Substitutions in a minibinder against a Psychrobacter AraC-family regulator

The target is an AraC-family transcriptional regulator from Psychrobacter, and the sequence used here may be a single domain of it.

Target sequence: MQTLTALLFDDFETLDLFGPIEMFGCLPEHYRLQFASLNGGIIHSKHGVAMQTVAVSELAHQTDILLMVGGMVLASKSITDHFCRR

The site comprises a helical face running from Leu15 to Cys26, a strand from Ile65 to Met68, the strand residues Leu7 and Phe9, and surrounding loops. It is largely nonpolar, with acidic residues that include Asp16 and Glu22. All structures and outcomes below are computed, and none rests on a binding measurement.

Starting binder, 92 residues: GLDDLPFNLIQITISVRIDPGGEPVLRFIVRRVNPRKPDPEAEAALIAASKKRFGDNVEFVLDDDDPSLTEDEKKAFRSPEVEELLRALRAQ

The two are predicted to dock like this:
């Protein structure tokens, strides 16, 4: 059992958190999930999803893996045109 | 540096690949920001869970030096938001 703490920031990409969290959440025998931000409190995703968080300093001592939520990458302009123009 | 942290620091970036005439594929790109040994059992479990949940429309890239990584995928690891978080973590 490992504790995975996701470190969130305001305007984080919604899928960049919940994609990985869905995957780790499928393995509850391996991972305990926690959610942090630098100062704690409510953090909103880029699309307005509100997340309750705890200050990372309060969770660091029990954390085995700190997940930094990254940015979403579109592979090409044609992919963007496919999803955004239609 | 960052390899002195008391925990494993990882970053996950999501990318979409569309081959000509193909279906979209979500790529989960895992970067280990501080060097750590691979954990093959945990990696295999994660891959198996993703295939069960999402089928063939999901890929995992578990090495940050994988030759399949595009320049845009590599650049995403250095987003301003992530760099600001790294700077704040170093100051603690």
């Amino acid at each position: 059992m490992q504790t995975l703490t996701a470190l969130l920031f305001d305007d984080f990409e919604t899928l960049d958190l919940f994609g990985p969290i869905e995957m780790f959440g499928c393995l509850p025998e391996h991972y305990r999930l926690q959610f942090a931000s630098l100062n704690g409190g409510i953090i909103h995703s880029k699309h307005g999803v509100a997340m309750q968080t705890v200050a990372v300093s309060e969770l660091a001592h029990q954390t085995d893996i700190l997940l930094m939520v990254g940015g979403m990458v579109l592979a090409s302009k044609s992919i963007t045109d496919h999803f955004c123009r239609r | 540096g960052l390899d002195d942290l008391p925990f494993n620091l990882i970053q996950i970036t999501i990318s979409v690949r569309i081959d000509p005439g193909g279906e979209p594929v979500l790529r989960f790109i895992v970067r280990r920001v501080n060097p750590r040994k691979p954990d093959p059992e945990a990696e295999a479990a994660l891959i198996a869970a993703s295939k069960k949940r999402f089928g063939d429309n999901v890929e995992f890239v578990l090495d940050d030096d994988d030759p399949s990584l595009t320049e845009d995928e590599k650049k995403a690891f250095r987003s301003p938001e992530v760099e600001e978080l790294l700077r704040a973590l170093r100051a603690q």

The binder's first strand pairs with the target strand through backbone hydrogen bonds. Its first helix lies against target Met23 and Leu27, while its third helix covers target Leu7, Phe9 and Met68. Every substitution is in the binder, and each trial is compared with the incumbent, the best design up to that point.

Trial 1. R17F/E81L is predicted to be neutral. Neither original side chain holds a steady contact, whereas the new Phe17 reaches target Ala75 and Leu81 meets target Phe9. Further along the third helix, Leu86 loses target Met68 and Leu89 loses target Leu66, which may offset the added nonpolar contact. The starting design remains the incumbent.

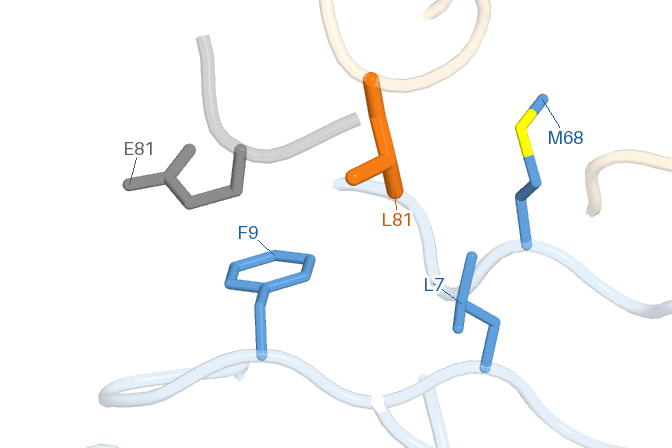
E81L near target Leu7, Phe9 and Met68, with the old binder laid onto the new pose; in the close-ups the old side chain is gray, the new one orange and the target's residues blue. Only one of the repeated predictions is pictured each time, with dashes for its possible hydrogen bonds; the description keeps to bonds found in a majority of the models.

Trial 2. L46M/D72E leaves the predicted binding about the same and is not retained. In the first helix, Met46 keeps the leucine's contacts with target Met23 and Phe24 but gives up Leu27. Binder residue 72, in the second helix, only grazes the target as either acid. Both changes are conservative and appear to be tolerated.

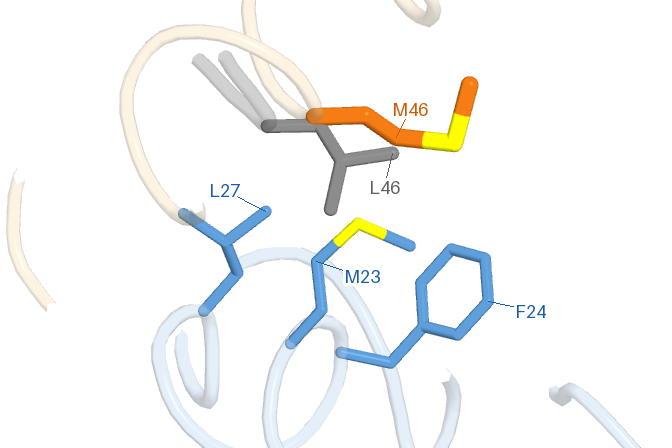
L46M beside target Met23, Phe24 and Leu27.

Trial 3. The calculation has no clear preference for R53Y/L86K, so the incumbent stands. Binder Arg53 forms a salt bridge with target Glu22; Tyr53 replaces it with a hydrogen bond and rests against Glu22 and Cys26. Lys86 touches target Met68 as the leucine does, presumably through its aliphatic stem. Each replacement thus keeps the original partner by different chemistry.

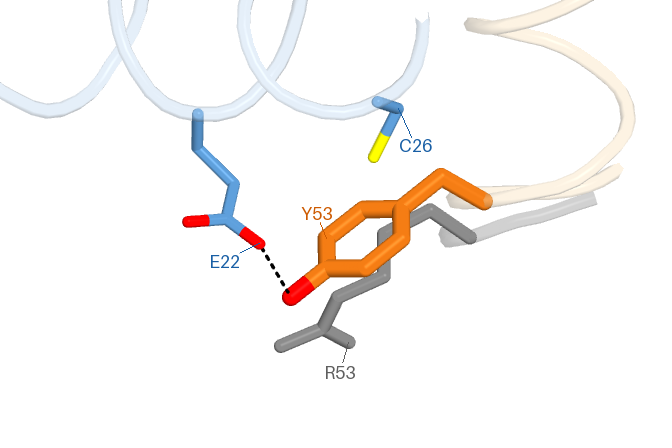
R53Y with target Glu22 and Cys26.

Trial 4. L9V/E81M is predicted to be neutral and is set aside. The smaller Val9, on the first strand, still reaches target Leu66 and Met68. Met81 gains a contact with target Phe9, as leucine does in trial 1, and again a nonpolar residue here brings no net improvement.

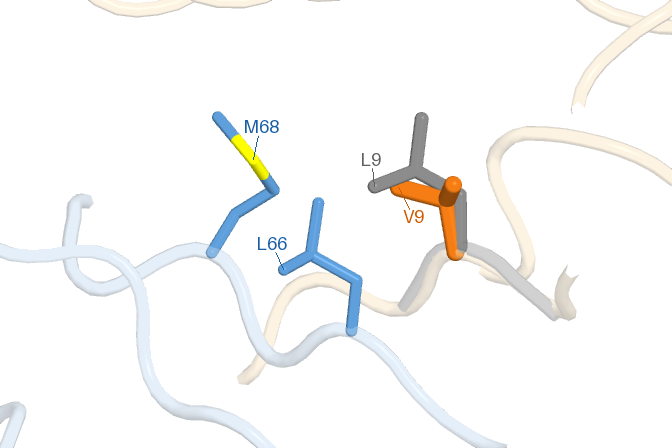
L9V against target Leu66 and Met68.

Trial 5. By the model, L86V/L89I is about as likely to bind as the incumbent, which is kept. Both β-branched replacements withdraw from the surface: Val86 only brushes target Met68, and Ile89 only brushes target Leu7 and Leu66. The lack of a penalty suggests that this end of the third helix contributes little.

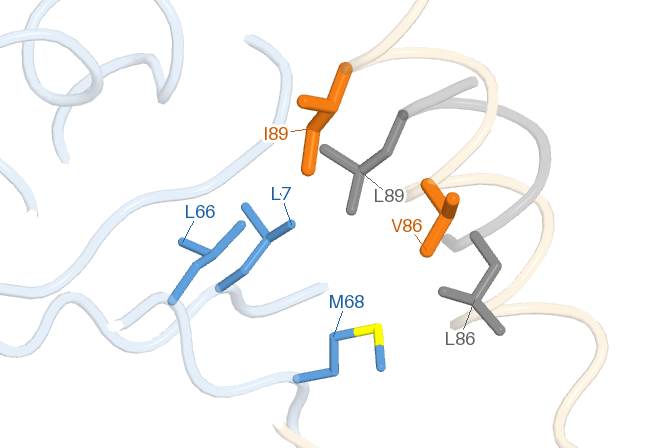
L86V and L89I near target Leu7, Leu66 and Met68.

Trial 6. P24S/A76K makes no appreciable predicted difference and is not carried forward. Binder position 24 lies in a loop with no lasting target contact before or after. In the second helix, Ala76 skims the target, while the longer Lys76 lies against target Met72 and Val73. Binder Thr13 and the backbone of Ile14 also gain hydrogen bonds to target Asp16. The contacts do not explain why these additions bring no benefit.

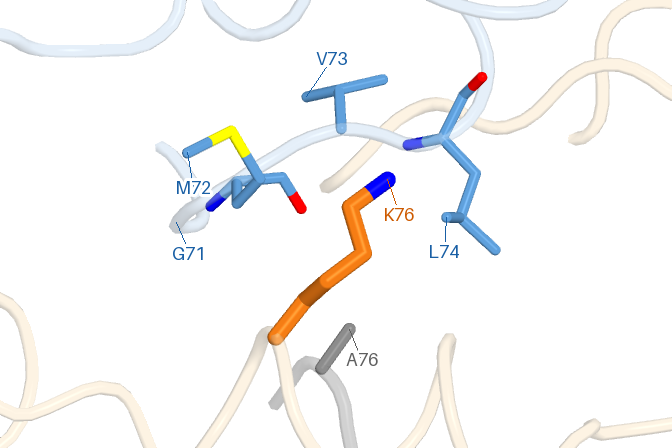
A76K beside the target loop from Gly71 to Leu74.

Trial 7. Q11M/F54L is predicted to be deleterious and is discarded. In the incumbent, Gln11 of the first strand touches target Met68, and Phe54 of the first helix sits against target Glu22 and Met23. The model cannot place the variant reliably, so its contacts are unknown. Losing either the amide or the aromatic ring could be responsible.

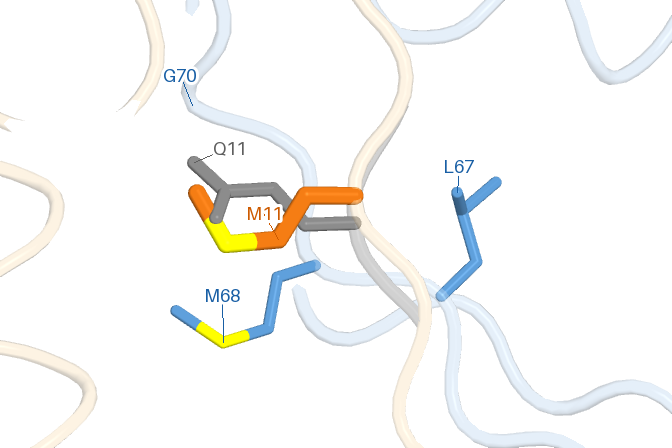
Q11M near target Leu67, Met68 and Gly70.

Trial 8. I14V/L85F is strongly favored by the calculation and becomes the incumbent. In the third helix, Leu85 touches target Leu7 and Phe9; Phe85 keeps these and extends to Leu38, Leu66 and Met68. On the first strand, Val14 retains the isoleucine's contacts with target Leu15 and Pro20 and adds a backbone hydrogen bond to Asp16. The pose shifts, bringing binder Ser79 to target Gly70 and binder Val82 to target Phe9. A ring that fills the broad hydrophobic patch is a plausible explanation, although the two substitutions are not tested separately.

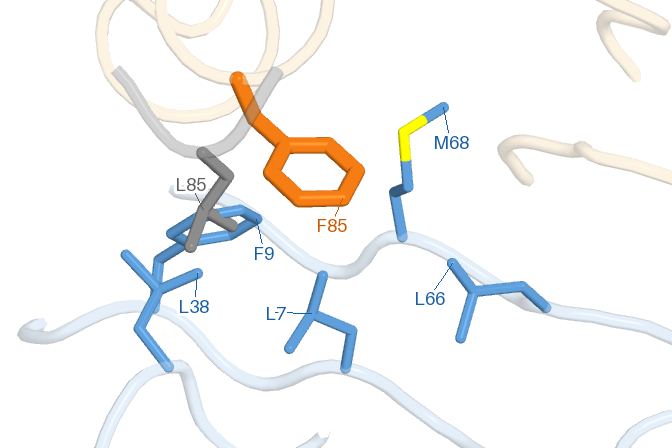
L85F among target Leu7, Phe9, Leu38, Leu66 and Met68.

Trial 9. The L2D/A45K variant is less likely to bind, by the model, and is dropped. Binder residue 2 has no steady target contact in either form. Ala45 of the first helix grazes target Leu27, and Lys45 grazes Leu27 and His30. The pose moves, and the recently gained contacts of binder Ser79 and Val82 disappear. Nothing at the substituted positions accounts for this.

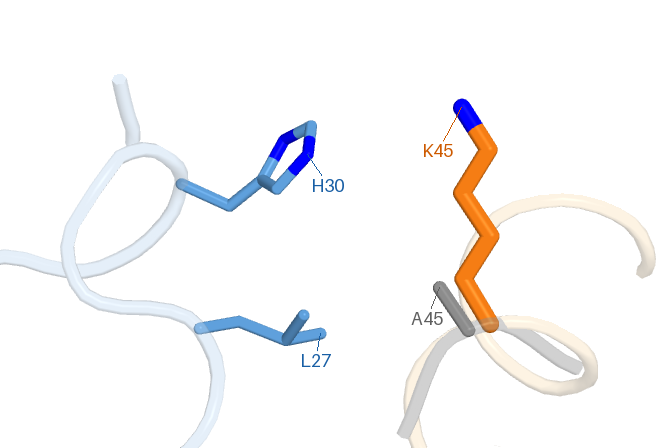
A45K near target Leu27 and His30.

Trial 10. I12L/F28H is predicted to be strongly deleterious, and the incumbent is unchanged. Binder Ile12 normally sits among target Pro20, Phe24 and Leu67, while Phe28, on the second strand, covers target Gly19, Pro20 and Met23. The variant has no dependable placement. Altered branching at position 12 and a polar ring at 28 may each suit this nonpolar face poorly.

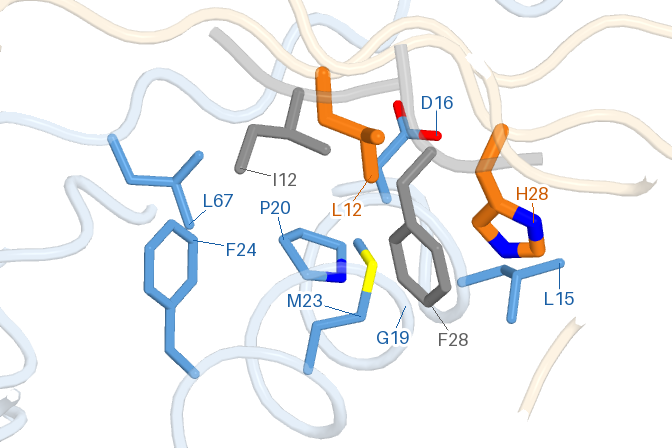
I12L and F28H with target Gly19, Pro20, Met23, Phe24 and Leu67 among the surrounding residues.

Trial 11. The calculation disfavors F28I/E81D, which is not retained. Ile28 keeps target Pro20 but loses Gly19 and Met23, consistent with a flat ring covering the target helix better than a branched chain. Glu81 touches target Phe9 in this incumbent, whereas the shorter Asp81 meets Val73 instead. In the shifted pose, binder Ile12 gains backbone hydrogen bonds to target Met68 and Gly70, but the first helix loses contacts with target Glu22, Cys26 and Leu27.

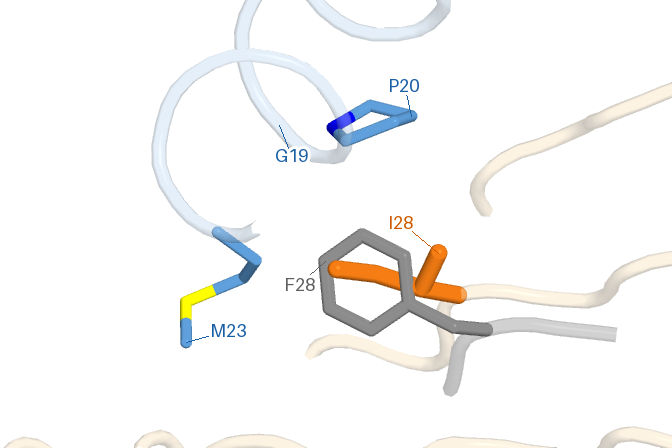
F28I against target Gly19, Pro20 and Met23, with the old binder laid onto the new pose.

Trial 12. I12T/T13N is far less likely to bind, by the model, and is rejected. Thr12 keeps target Pro20 and Leu67 and forms hydrogen bonds to the backbone of Asp16, Met68 and Gly70, but loses Phe24. Asn13, like the threonine before it, makes only glancing contact around target Asp16. The pose shifts, and binder Phe85 loses target Leu38. The added hydrogen bonds may be poor compensation for a smaller, polar residue in a hydrophobic pocket.

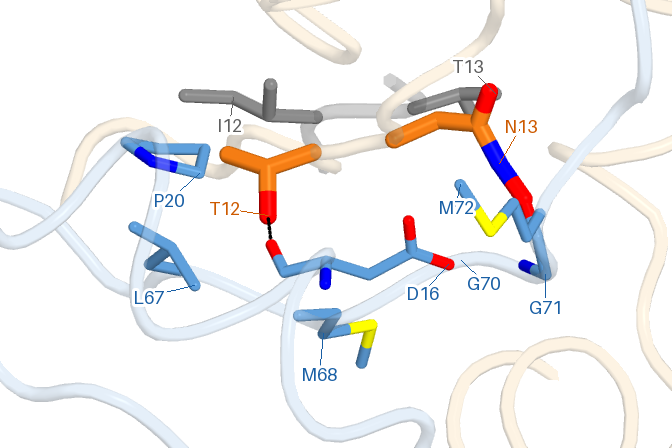
I12T and T13N near target Asp16, Pro20, Leu67, Met68 and Gly70, with the old binder laid onto the new pose.

Trial 13. L9M/I10T is strongly disfavored by the calculation and is discarded. Binder Leu9 contacts target Leu66 and Met68. Ile10 pairs with their backbone while its side chain lies against target Ile65 and Leu67. The variant's position on the target is uncertain. Since position 9 tolerates valine in trial 4, the polar Thr10 is the likelier cause, though Met9 cannot be excluded.

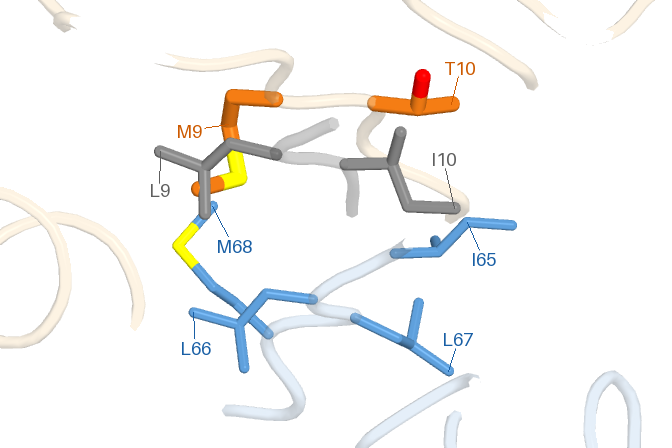
L9M and I10T along target Ile65 to Met68, with the variant laid onto the earlier design's pose.

Trial 14. For P6A/I10M/F60M/F85A the predicted effect is strongly deleterious, and the incumbent stays. No trustworthy complex emerges. Binder Pro6 only skims target Thr63, but the other changes affect Ile10 in the strand pairing, Phe60 against target Met23, and Phe85 on the hydrophobic patch. Removing the Phe85 ring and losing β-branching at position 10 are both plausible costs that this trial cannot separate.

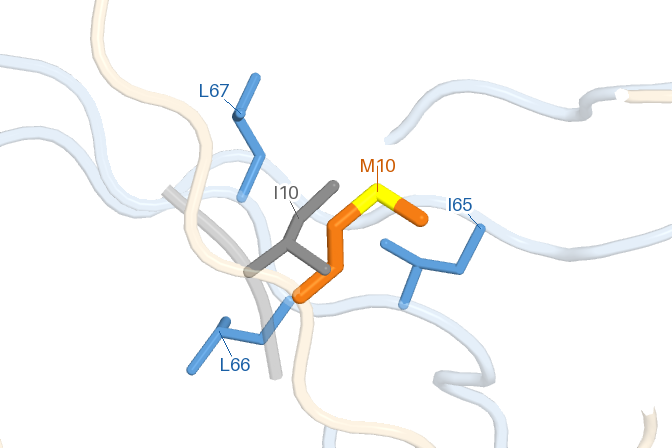
I10M beside target Ile65, Leu66 and Leu67.

Trial 15. I12F/D72N/A76I/L86W is much less likely to bind, by the model, and is set aside. In the incumbent, Asp72 has no steady contact, Ala76 touches target Met72, Leu86 touches target Met68, and Ile12 occupies its pocket. The variant cannot be positioned with confidence. Phe12 or Trp86 may be too bulky. Leucine, threonine and phenylalanine at position 12 all accompany large predicted losses, which suggests a close fit for isoleucine.

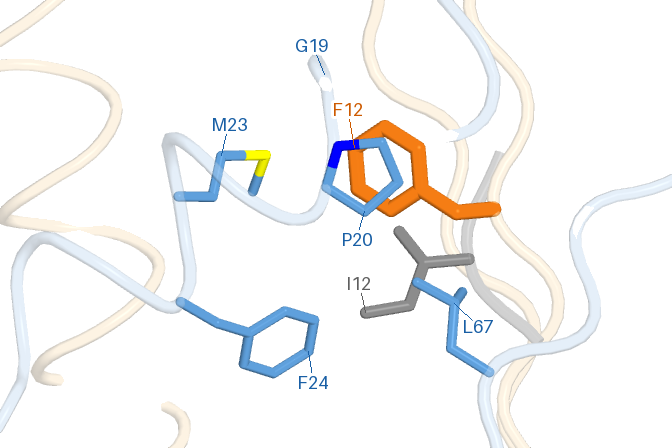
I12F with target Gly19, Pro20, Met23, Phe24 and Leu67.

Trial 16. S50Y/R53K is predicted to be neutral and is not adopted. In the first helix, Tyr50 keeps the serine's contact with target Met23 and adds Glu22. Lys53 preserves both the salt bridge to target Glu22 and the contact with Cys26, so either basic residue appears adequate. Elsewhere, binder Val14 loses target Pro20.

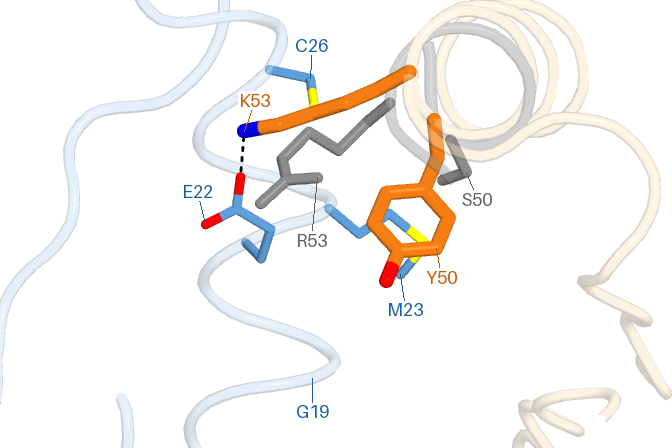
S50Y and R53K near target Gly19, Glu22, Met23 and Cys26.

Trial 17. T13N/S50T is predicted to be beneficial and becomes the incumbent. Asn13 still only grazes target Asp16, and Thr50 touches target Met23 as the serine does. The added methyl group might fit the methionine more snugly, but the unchanged contacts do not explain the gain. Because T13N also occurs in trial 12, this result points to I12T as the main liability there.

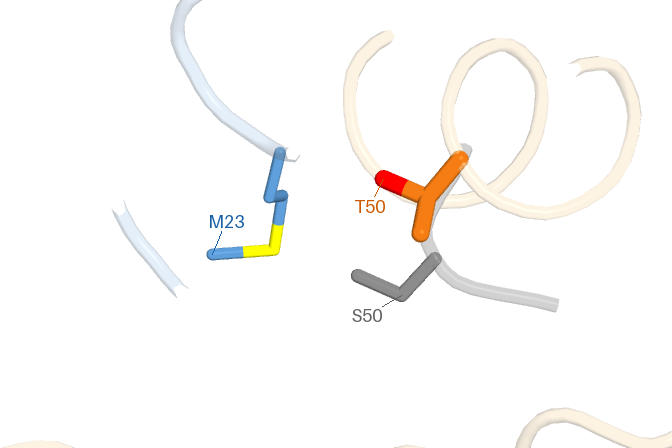
S50T against target Met23.

Trial 18. The calculation favors N8I/N13R/A45K/E81Q, and all four substitutions are carried forward. Ile8 keeps the backbone hydrogen bonds to target Asp64 and Leu66 and adds nonpolar contact with Ile65. Arg13 turns a glancing contact with target Asp16 into a salt bridge. Gln81 keeps target Phe9, reaches Val73, and hydrogen-bonds to the backbone of Asp10 and Gly71, plausibly because an amide can donate hydrogen bonds where a carboxylate cannot. Lys45 only brushes target Leu27 and His30; as it also appears in the disfavored trial 9, its own effect is unclear. No single substitution can be credited.

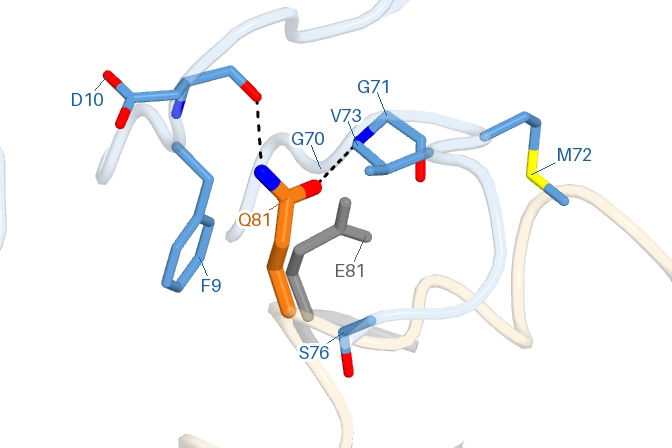
E81Q among target Phe9, Asp10, Gly70, Gly71, Met72, Val73 and Ser76.

The design from trial 18 is the best overall. It differs from the start by N8I/T13R/I14V/A45K/S50T/E81Q/L85F, has a confidently modelled interface, and is far more likely to bind, by the model.

Final binder: GLDDLPFILIQIRVSVRIDPGGEPVLRFIVRRVNPRKPDPEAEAKLIAATKKRFGDNVEFVLDDDDPSLTEDEKKAFRSPQVEEFLRALRAQ

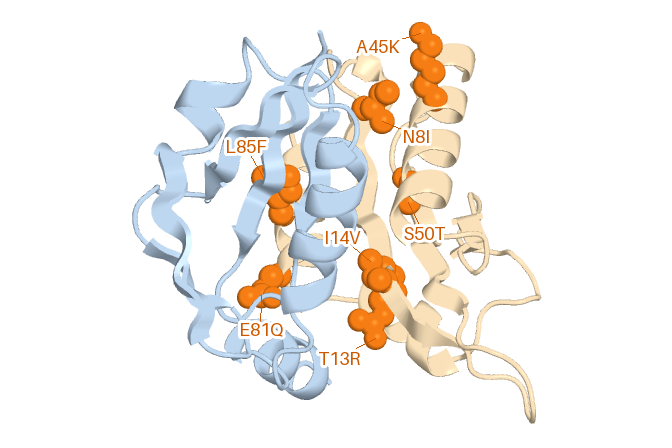
The whole final complex, with the target pale blue, the binder pale orange and the side chains that differ from the start as orange spheres.

For this target, the predictions favor a binder strand that pairs with target Asp64 to Met68 and presents β-branched hydrophobic side chains: isoleucine at binder positions 8, 10 and 12, and valine at 14. They also favor phenylalanine at binder position 85, over the patch around target Leu7, Phe9 and Leu66, and at position 28, over target Gly19 and Met23. Binder Leu46, Thr50, Phe54 and Phe60 complete the cover of the target helix.

At the margins, the favored design places basic residues at binder positions 13 and 53, opposite target Asp16 and Glu22, although tyrosine is also tolerated at 53. A glutamine at binder position 81 engages the target's loop backbone, whereas leucine and methionine there bring no net predicted gain. Binder positions 46, 86 and 89 accept conservative changes.

The calculation argues against replacing binder Ile10 or Ile12, whether with polar or differently shaped nonpolar residues, and against removing the rings at binder positions 28, 54 and 85. Because substitutions are always tested in combination, these position-level preferences remain inferences.